# Side-chain swaps at a nanobody interface with ApaG

The site on ApaG, a Co2+/Mg2+ efflux protein from a Gammaproteobacteria bacterium, mixes small hydrophobic side chains with polar and charged ones across strands and loops. A binder has to cover nonpolar surface there without burying polar groups that lack partners. All structures and binding effects below were computed, and none has been tested experimentally.

Target sequence: MEASEFIKIDVTTSYIREQSDPVCGRYVFSYSIKIRNDGDERVRLLRRYWHIRDEIGKIQEVNGDGVVGQKPVILPKQTFEYTSAAIISTETGTMRGNYEMEYLSGEKFIAPVDPFLLAIPHVTH

Starting nanobody (VHH): EVQLVESGGGLVQAGGSLRLSCVASGIDVSLSPLAWYRQPPGNERDWVATIVMKWPYYADSVKGRFTVSRDNAKNTLYLQMNSLEPEDTATYYCWDDKNKIWGQGTLVTVSS

Computed backbone of the complex, before any changes:
């Protein structure tokens, strides 16, 4: 638990219009994740978990090894960044989850990802 | 009913090129993160490349030499391999992480 306080996670999302098909109820979003290690020890990202909820209550869960094929090692003060995608059936939804991390010792911990919004840019400016 | 079928492997001289194909059925390759792995003779399976939508990712050992791409109309994932080295000799596999499905593999042999 204390270890997760040193893992800072920032998320940026975008709607991907060219990959979406609203007529068929397909809304594609990118999410770019920056993972910064503010601790004193290296960590390795082992697994990911996502809970994705659309606005009508449909749930998708993702469990997978690594991210984008990688199990990156993140050194103290280093940031690792990647981009992936989520597909939902409505114009908005939420995503939350966590990463399972490992110290060099083999000790594991969970770094939570706070809920973030997936929404198309309908918003009046 | 998800299936991944690789092809395009063969014997090639060092410095040569090959293009591998992975034809998918039961999934839409445009929406799925798909990956290439390889298993050198007598060794463990190593990650090579992943494509998520339009975003490719590569292992350091192949950056600049290999290109992953897809053709949505043919539901096919490609791996263009250039400047091949004997160390690239392996069975190459297509992987769907969402469904946890491997293809059967295609053998690439790079002769010196």
């Amino acid at each position: 638990m204390e270890a997760s306080e040193f893992i800072k996670i920032d998320v940026t999302t975008s709607y991907i219009r060219e990959q979406s098909d609203p007529v068929c109820g397909r809304y594609v979003f990118s999410y770019s994740i920056k993972i910064r290690n503010d601790g004193d020890e290296r960590v390795r990202l082992l697994r990911r978990y996502w809970h994705i909820r659309d606005e009508i209550g449909k749930i998708q869960e993702v469990n997978g090894d690594g991210v984008v094929g990688q199990k990156p090692v993140i050194l103290p003060k280093q940031t690792f960044e990647y981009t992936s995608a989520a597909i939902i059936s409505t114009e908005t939804g939420t995503m939350r989850g966590n990463y399972e991390m490992e110290y060099l010792s083999g000790e594991k911990f969970i770094a939570p990802v706070d809920p973030f919004l997936l929404a198309i840019p309908h918003v009046t400016h | 009913e998800v299936q991944l079928v690789e092809s395009g492997g063969g014997l090639v001289q060092a410095g040569g090129s090959l293009r591998l194909s992975c034809v998918a059925s039961g999934i839409d390759v445009s929406l799925s993160p798909l990956a290439w792995y390889r298993q050198p003779p007598g060794n463990e399976r190593d990650w090579v490349a992943t494509i998520v939508m339009k975003w490719p990712y590569y292992a350091d050992s192949v950056k600049g030499r290999f290109t992953v791409s897809r053709d949505n109309a043919k539901n096919t994932l490609y791996l263009q391999m250039n400047s091949l080295e004997p160390e690239d000799t392996a069975t190459y596999y297509c992987w769907d992480d969402k469904n946890k499905i491997w293809g059967q593999g295609t053998l690439v042999t790079v002769s010196s």

Residues are numbered sequentially along each chain, not by an antibody scheme. Each mutant was built on and compared with the template, the best design up to that point.

## CDR1 and the adjoining CDR2 loop

Once D28R + L31I was introduced into CDR1, the predicted interaction was strengthened, and the mutant became the template. Binder residue 31 moved from target R26 and I87 to target Q19, V28 and I87, while binder S30 gained a hydrogen bond to target Q19. Binder R28 packed against target R26 despite their like charges, where the aspartate had only grazed it. Neither swap could be credited alone.

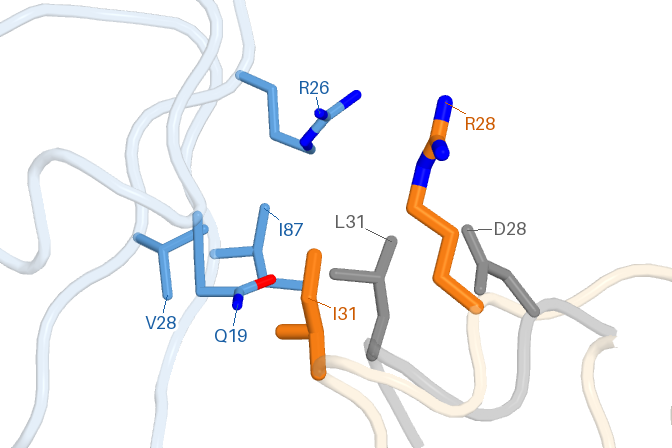
L31I and D28R beside target Q19, R26, V28 and I87, with old side chains gray, new ones orange and target residues blue. Only one of the repeated predictions is pictured each time, with dashes for its possible hydrogen bonds; some don't hold up in repeat predictions, and the text doesn't count them.

Predicted binding strength for P33Q + K54R was higher than for the template, and both swaps were kept. In CDR1, glutamine hydrogen-bonded to target S84, which proline had scarcely reached. In CDR2, K54 had no lasting contact in this template, and R54 only brushed target E18. The hydrogen bond was the likelier contributor, though it was not isolated.

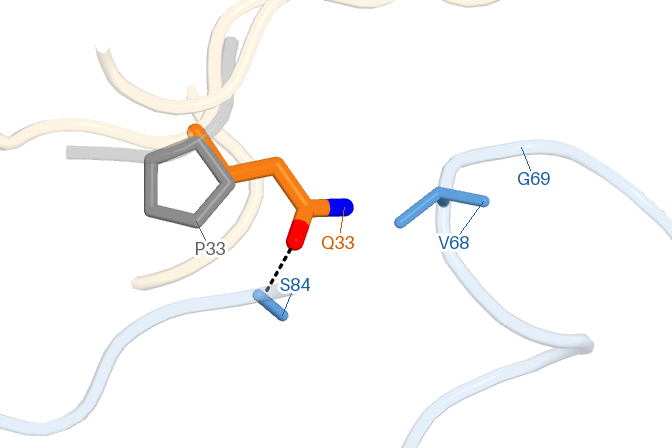
P33Q with target V68, G69 and S84.

M53L, in CDR2, was predicted to enhance affinity and was carried forward. Methionine had packed only against target I16, whereas leucine reached target I16, V28, S30 and A85. Binder V52 also gained contact with target A85, although binder I31 left target I87. A compact, branched side chain apparently suited this mostly nonpolar patch.

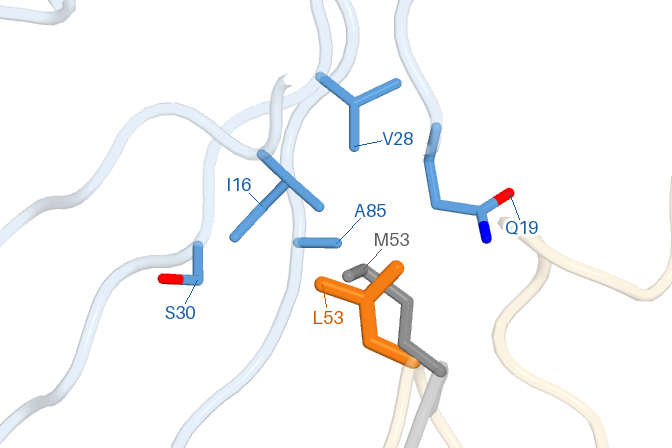
M53L with target I16, Q19, V28, S30 and A85.

When I31T + T50I was modeled, the complex was strongly destabilized. Binder residue 31 exchanged target Q19 and V28 for I87. In CDR2, isoleucine still packed against target V68 but lacked the hydroxyl with which T50 had bonded to its backbone. Either change could have been costly.

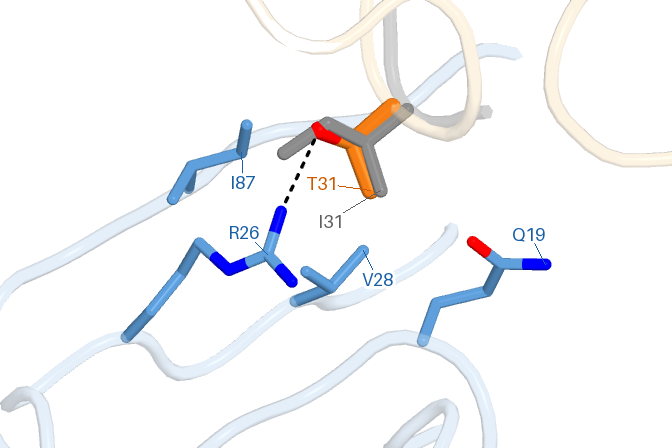
I31T with target Q19, R26, V28 and I87.

The L53F mutant was expected to bind far less avidly than the template. Phenylalanine gave up all of leucine's contacts and lay against target Q19 instead. Hydrogen bonds from binder S30 to target Q19 and from binder Q33 to target S84 also disappeared, suggesting that the ring was too bulky for the patch and disturbed CDR1.

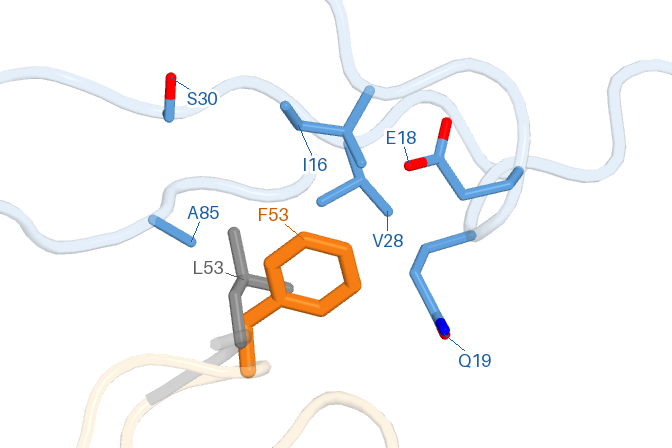
L53F with target I16, Q19, V28, S30 and A85.

## CDR2 and its supporting contacts

With P56L in place, the modeled interaction was strengthened, and this mutant became the template. Neither side chain made lasting contact with ApaG, and the only gain was packing of binder Q33 against target V68. Removing proline may have relaxed CDR2, but the contacts did not establish a cause.

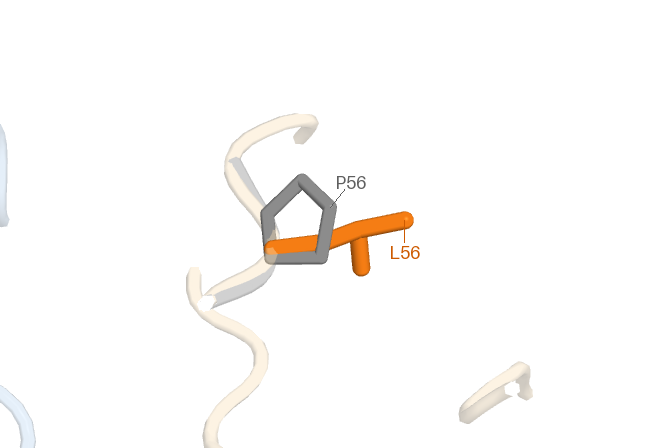
P56L, with no target residue near enough to be drawn.

Computed binding strength for R28K + Y57W was far lower than for the template. Lysine kept arginine's contact with target R26. In CDR2, tryptophan packed against target V68 and Y82 but lost tyrosine's hydrogen bond to the target T83 backbone. That loss was a plausible cause, although the swaps were not separated.

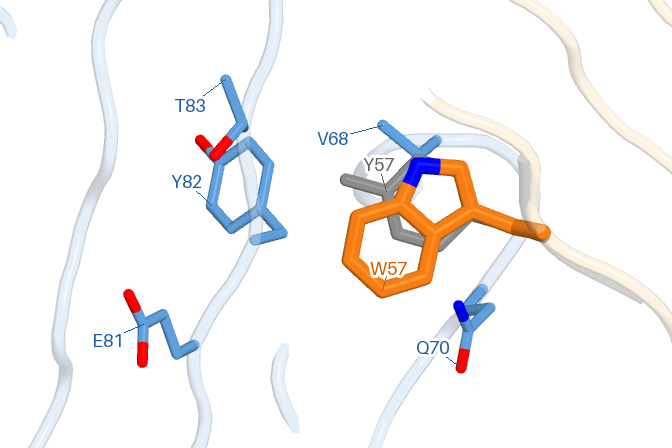
Y57W with target V68, Y82 and T83.

L53F, retested on the template containing L56, was again predicted to lower affinity sharply. The ring left target I16, S30 and A85 for Q19, and binder S30 and I31 both lost hold of that glutamine. The altered loop evidently made no more room for it.

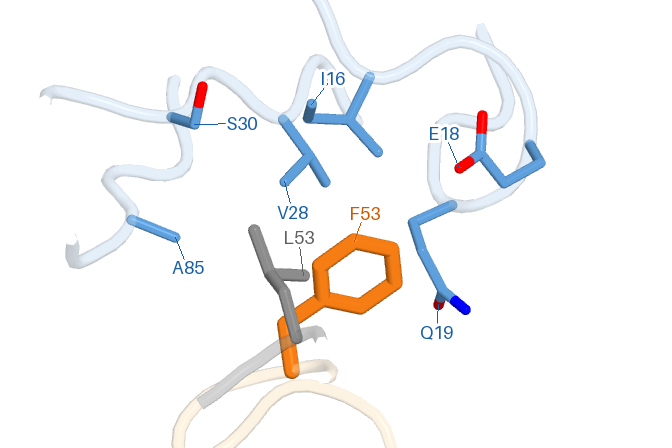
L53F with target I16, Q19, S30 and A85.

When Y57D + D97S was modeled, the complex was severely destabilized. No reliable binding orientation emerged, so new contacts could not be assigned. The swaps removed the tyrosine that had engaged target V68 and T83, along with the CDR3 aspartate that had formed a salt bridge with target R48.

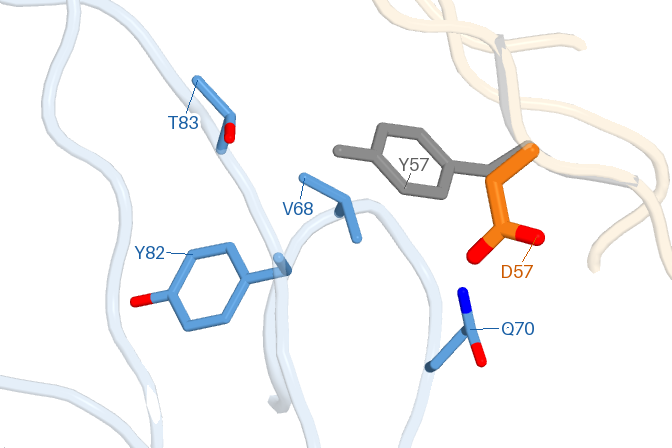
Y57D overlaid on the template's pose, with target V68, Y82 and T83.

The V52Q + W55I mutant was predicted to bind much less avidly than the template. Glutamine kept valine's packing against target S84 and A85 and added hydrogen bonds to S84 and the A85 backbone. Isoleucine retained target T83 but lost tryptophan's contact with target S30. The new bonds may not have repaid the burial of an amide or the loss of a broad ring.

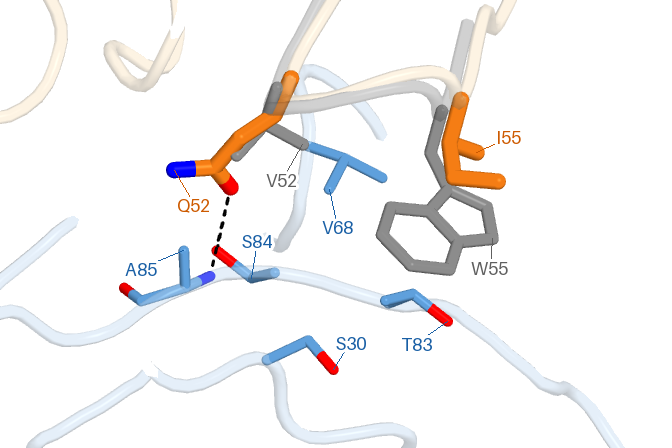
V52Q and W55I with target S30, T83, S84 and A85.

Once L53R was made, the predicted interaction was badly undermined. Leucine had rested on target I16, S30 and A85, whereas the arginine mutant had no dependable placement. That patch probably could not accommodate a long, charged side chain.

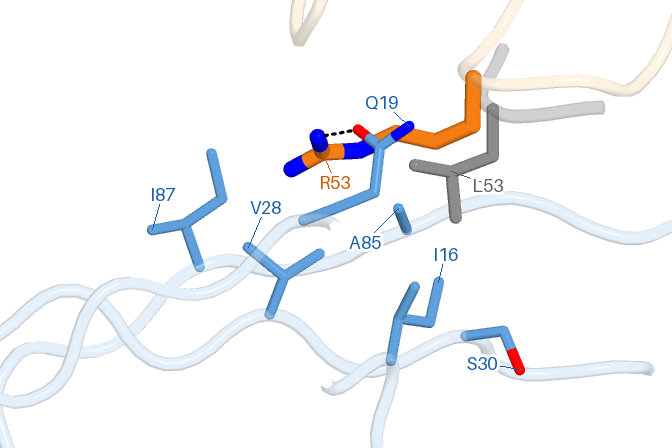
L53R with target I16, V28, S30 and A85.

Predicted binding strength for L53K was also far below the template's, again without a trustworthy pose. Lysine is slimmer than arginine, so burying a charge where leucine had packed seemed a problem in addition to bulk.

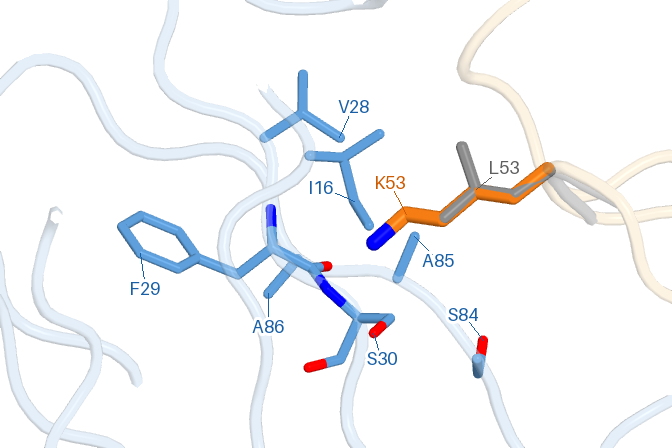
L53K overlaid on the template's pose, with target I16, V28, S30 and A85.

## Contacts around target R26, R48 and V68

I31E + D97E was computed to lower affinity. Binder E31 left target Q19 and V28, packed against target R26 and I87, and formed a salt bridge with R26, while binder E97 preserved the bridge to target R48. However, binder R28, S30 and Q33 each lost a contact, so the added charge pair may have come at the expense of CDR1's fit.

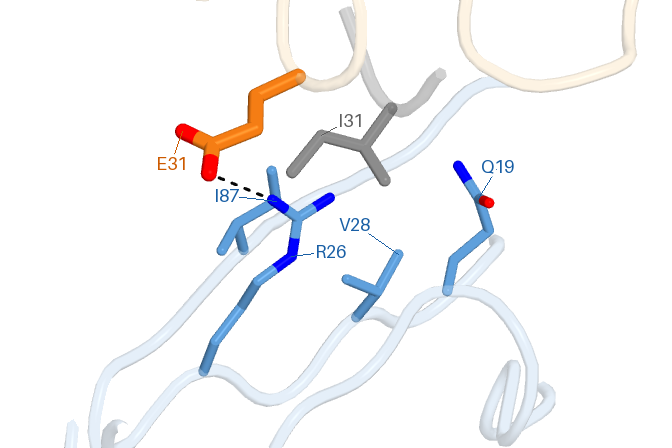
I31E with target Q19, R26, V28 and I87.

When Y57F + K100L was modeled, the complex was greatly destabilized. Phenylalanine packed against target V68 and Y82 but had no hydroxyl for the T83 backbone. In CDR3, leucine lost lysine's hydrogen bond to the target N63 backbone and made no stable contact. Relieving the like-charge approach to target R48 apparently did not offset these losses.

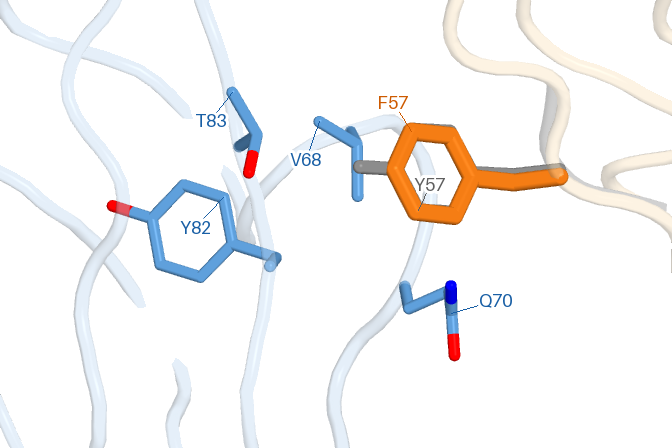
Y57F with target V68, Y82 and T83.

The R28T + I31L mutant was expected to bind about as well as the template, which was retained. Threonine lost contact with target R26, while leucine packed against target Q19 and R26 instead of Q19 and V28. Binder S30 lost its hydrogen bond, but binder L53 gained contact with target Q19. Neither R28 nor I31 therefore appeared indispensable.

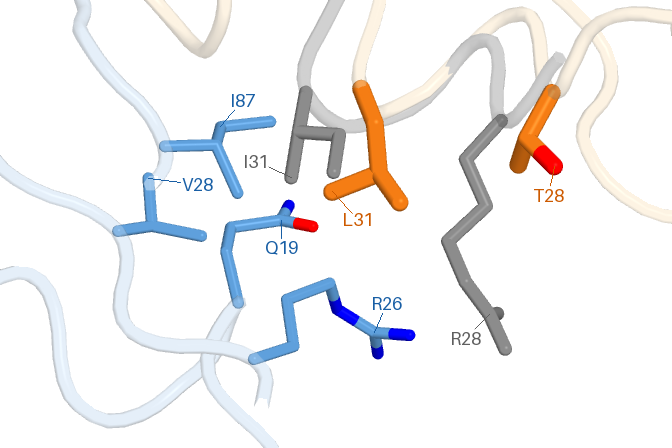
I31L and R28T with target Q19, R26, V28 and I87.

Once I31R + Y57L was introduced, the modeled interaction was severely undermined, and no credible pose remained. Arginine replaced a side chain that had packed against target Q19 and V28, and might have been repelled by target R26. Leucine could not supply tyrosine's bond to the target T83 backbone. Their separate effects were unresolved.

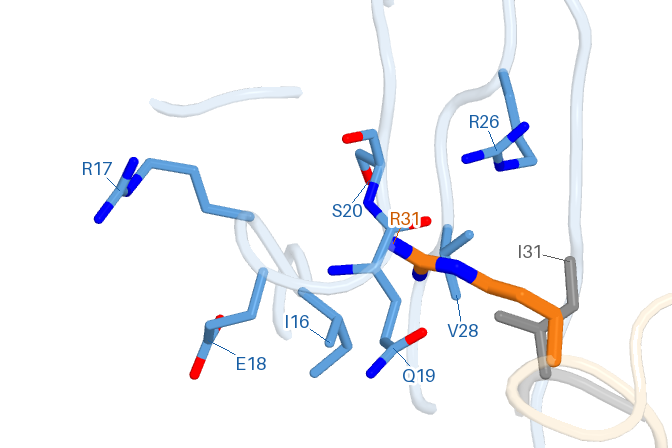
I31R overlaid on the template's pose, with target Q19, R26 and V28.

Computed binding strength for D97A was lower than for the template. Alanine lost the salt bridge to target R48 and made no replacement contact. This single swap supported a useful role for the acid, with a smaller penalty than the unfavorable swaps at binder position 53.

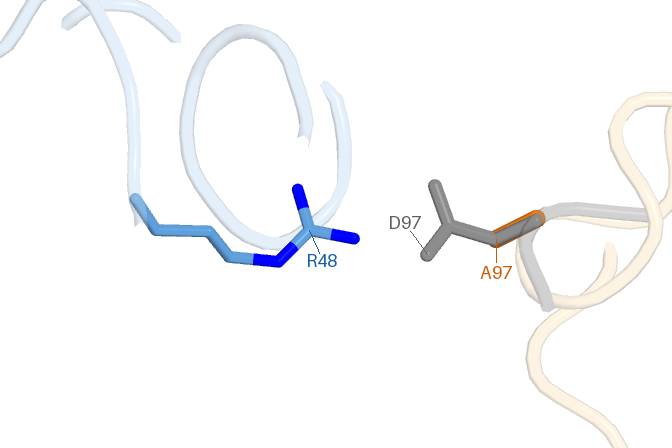
D97A with target R48.

## What the site wants from a binder

The best design combined D28R + L31I + P33Q + M53L + K54R + P56L. It had a confidently modeled interface and was predicted to bind far better than the starting nanobody.

Final sequence: EVQLVESGGGLVQAGGSLRLSCVASGIRVSISQLAWYRQPPGNERDWVATIVLRWLYYADSVKGRFTVSRDNAKNTLYLQMNSLEPEDTATYYCWDDKNKIWGQGTLVTVSS

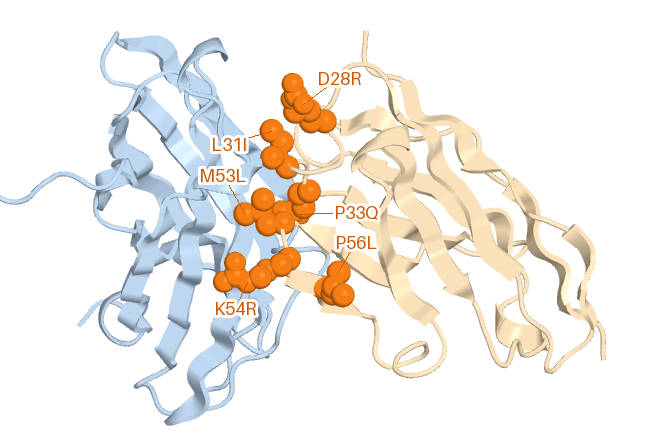
The final complex, with the target pale blue, the binder pale orange and side chains that differ from the start as orange spheres.

The predictions most clearly favored leucine at binder position 53, against target I16, S30 and A85, and an acid at position 97, opposite target R48. Leucine also outperformed proline at position 56, without touching the target.

Evidence from paired swaps favored isoleucine or leucine at binder position 31 and glutamine at 33. It also favored keeping binder V52 and W55 for packing, and T50, Y57 and K100 for hydrogen bonds to the target backbone at V68, T83 and N63, respectively. Every mutant lacking Y57 was predicted to bind far worse, though each carried another swap. Framework W47 covered target G69 and Q70 but was never varied.

The models argued against an aromatic ring or a positive charge at binder position 53 and, less directly, against polar or charged residues at 31. They also discouraged trading backbone hydrogen bonds for hydrophobic bulk, or adding polar contacts at the cost of existing packing.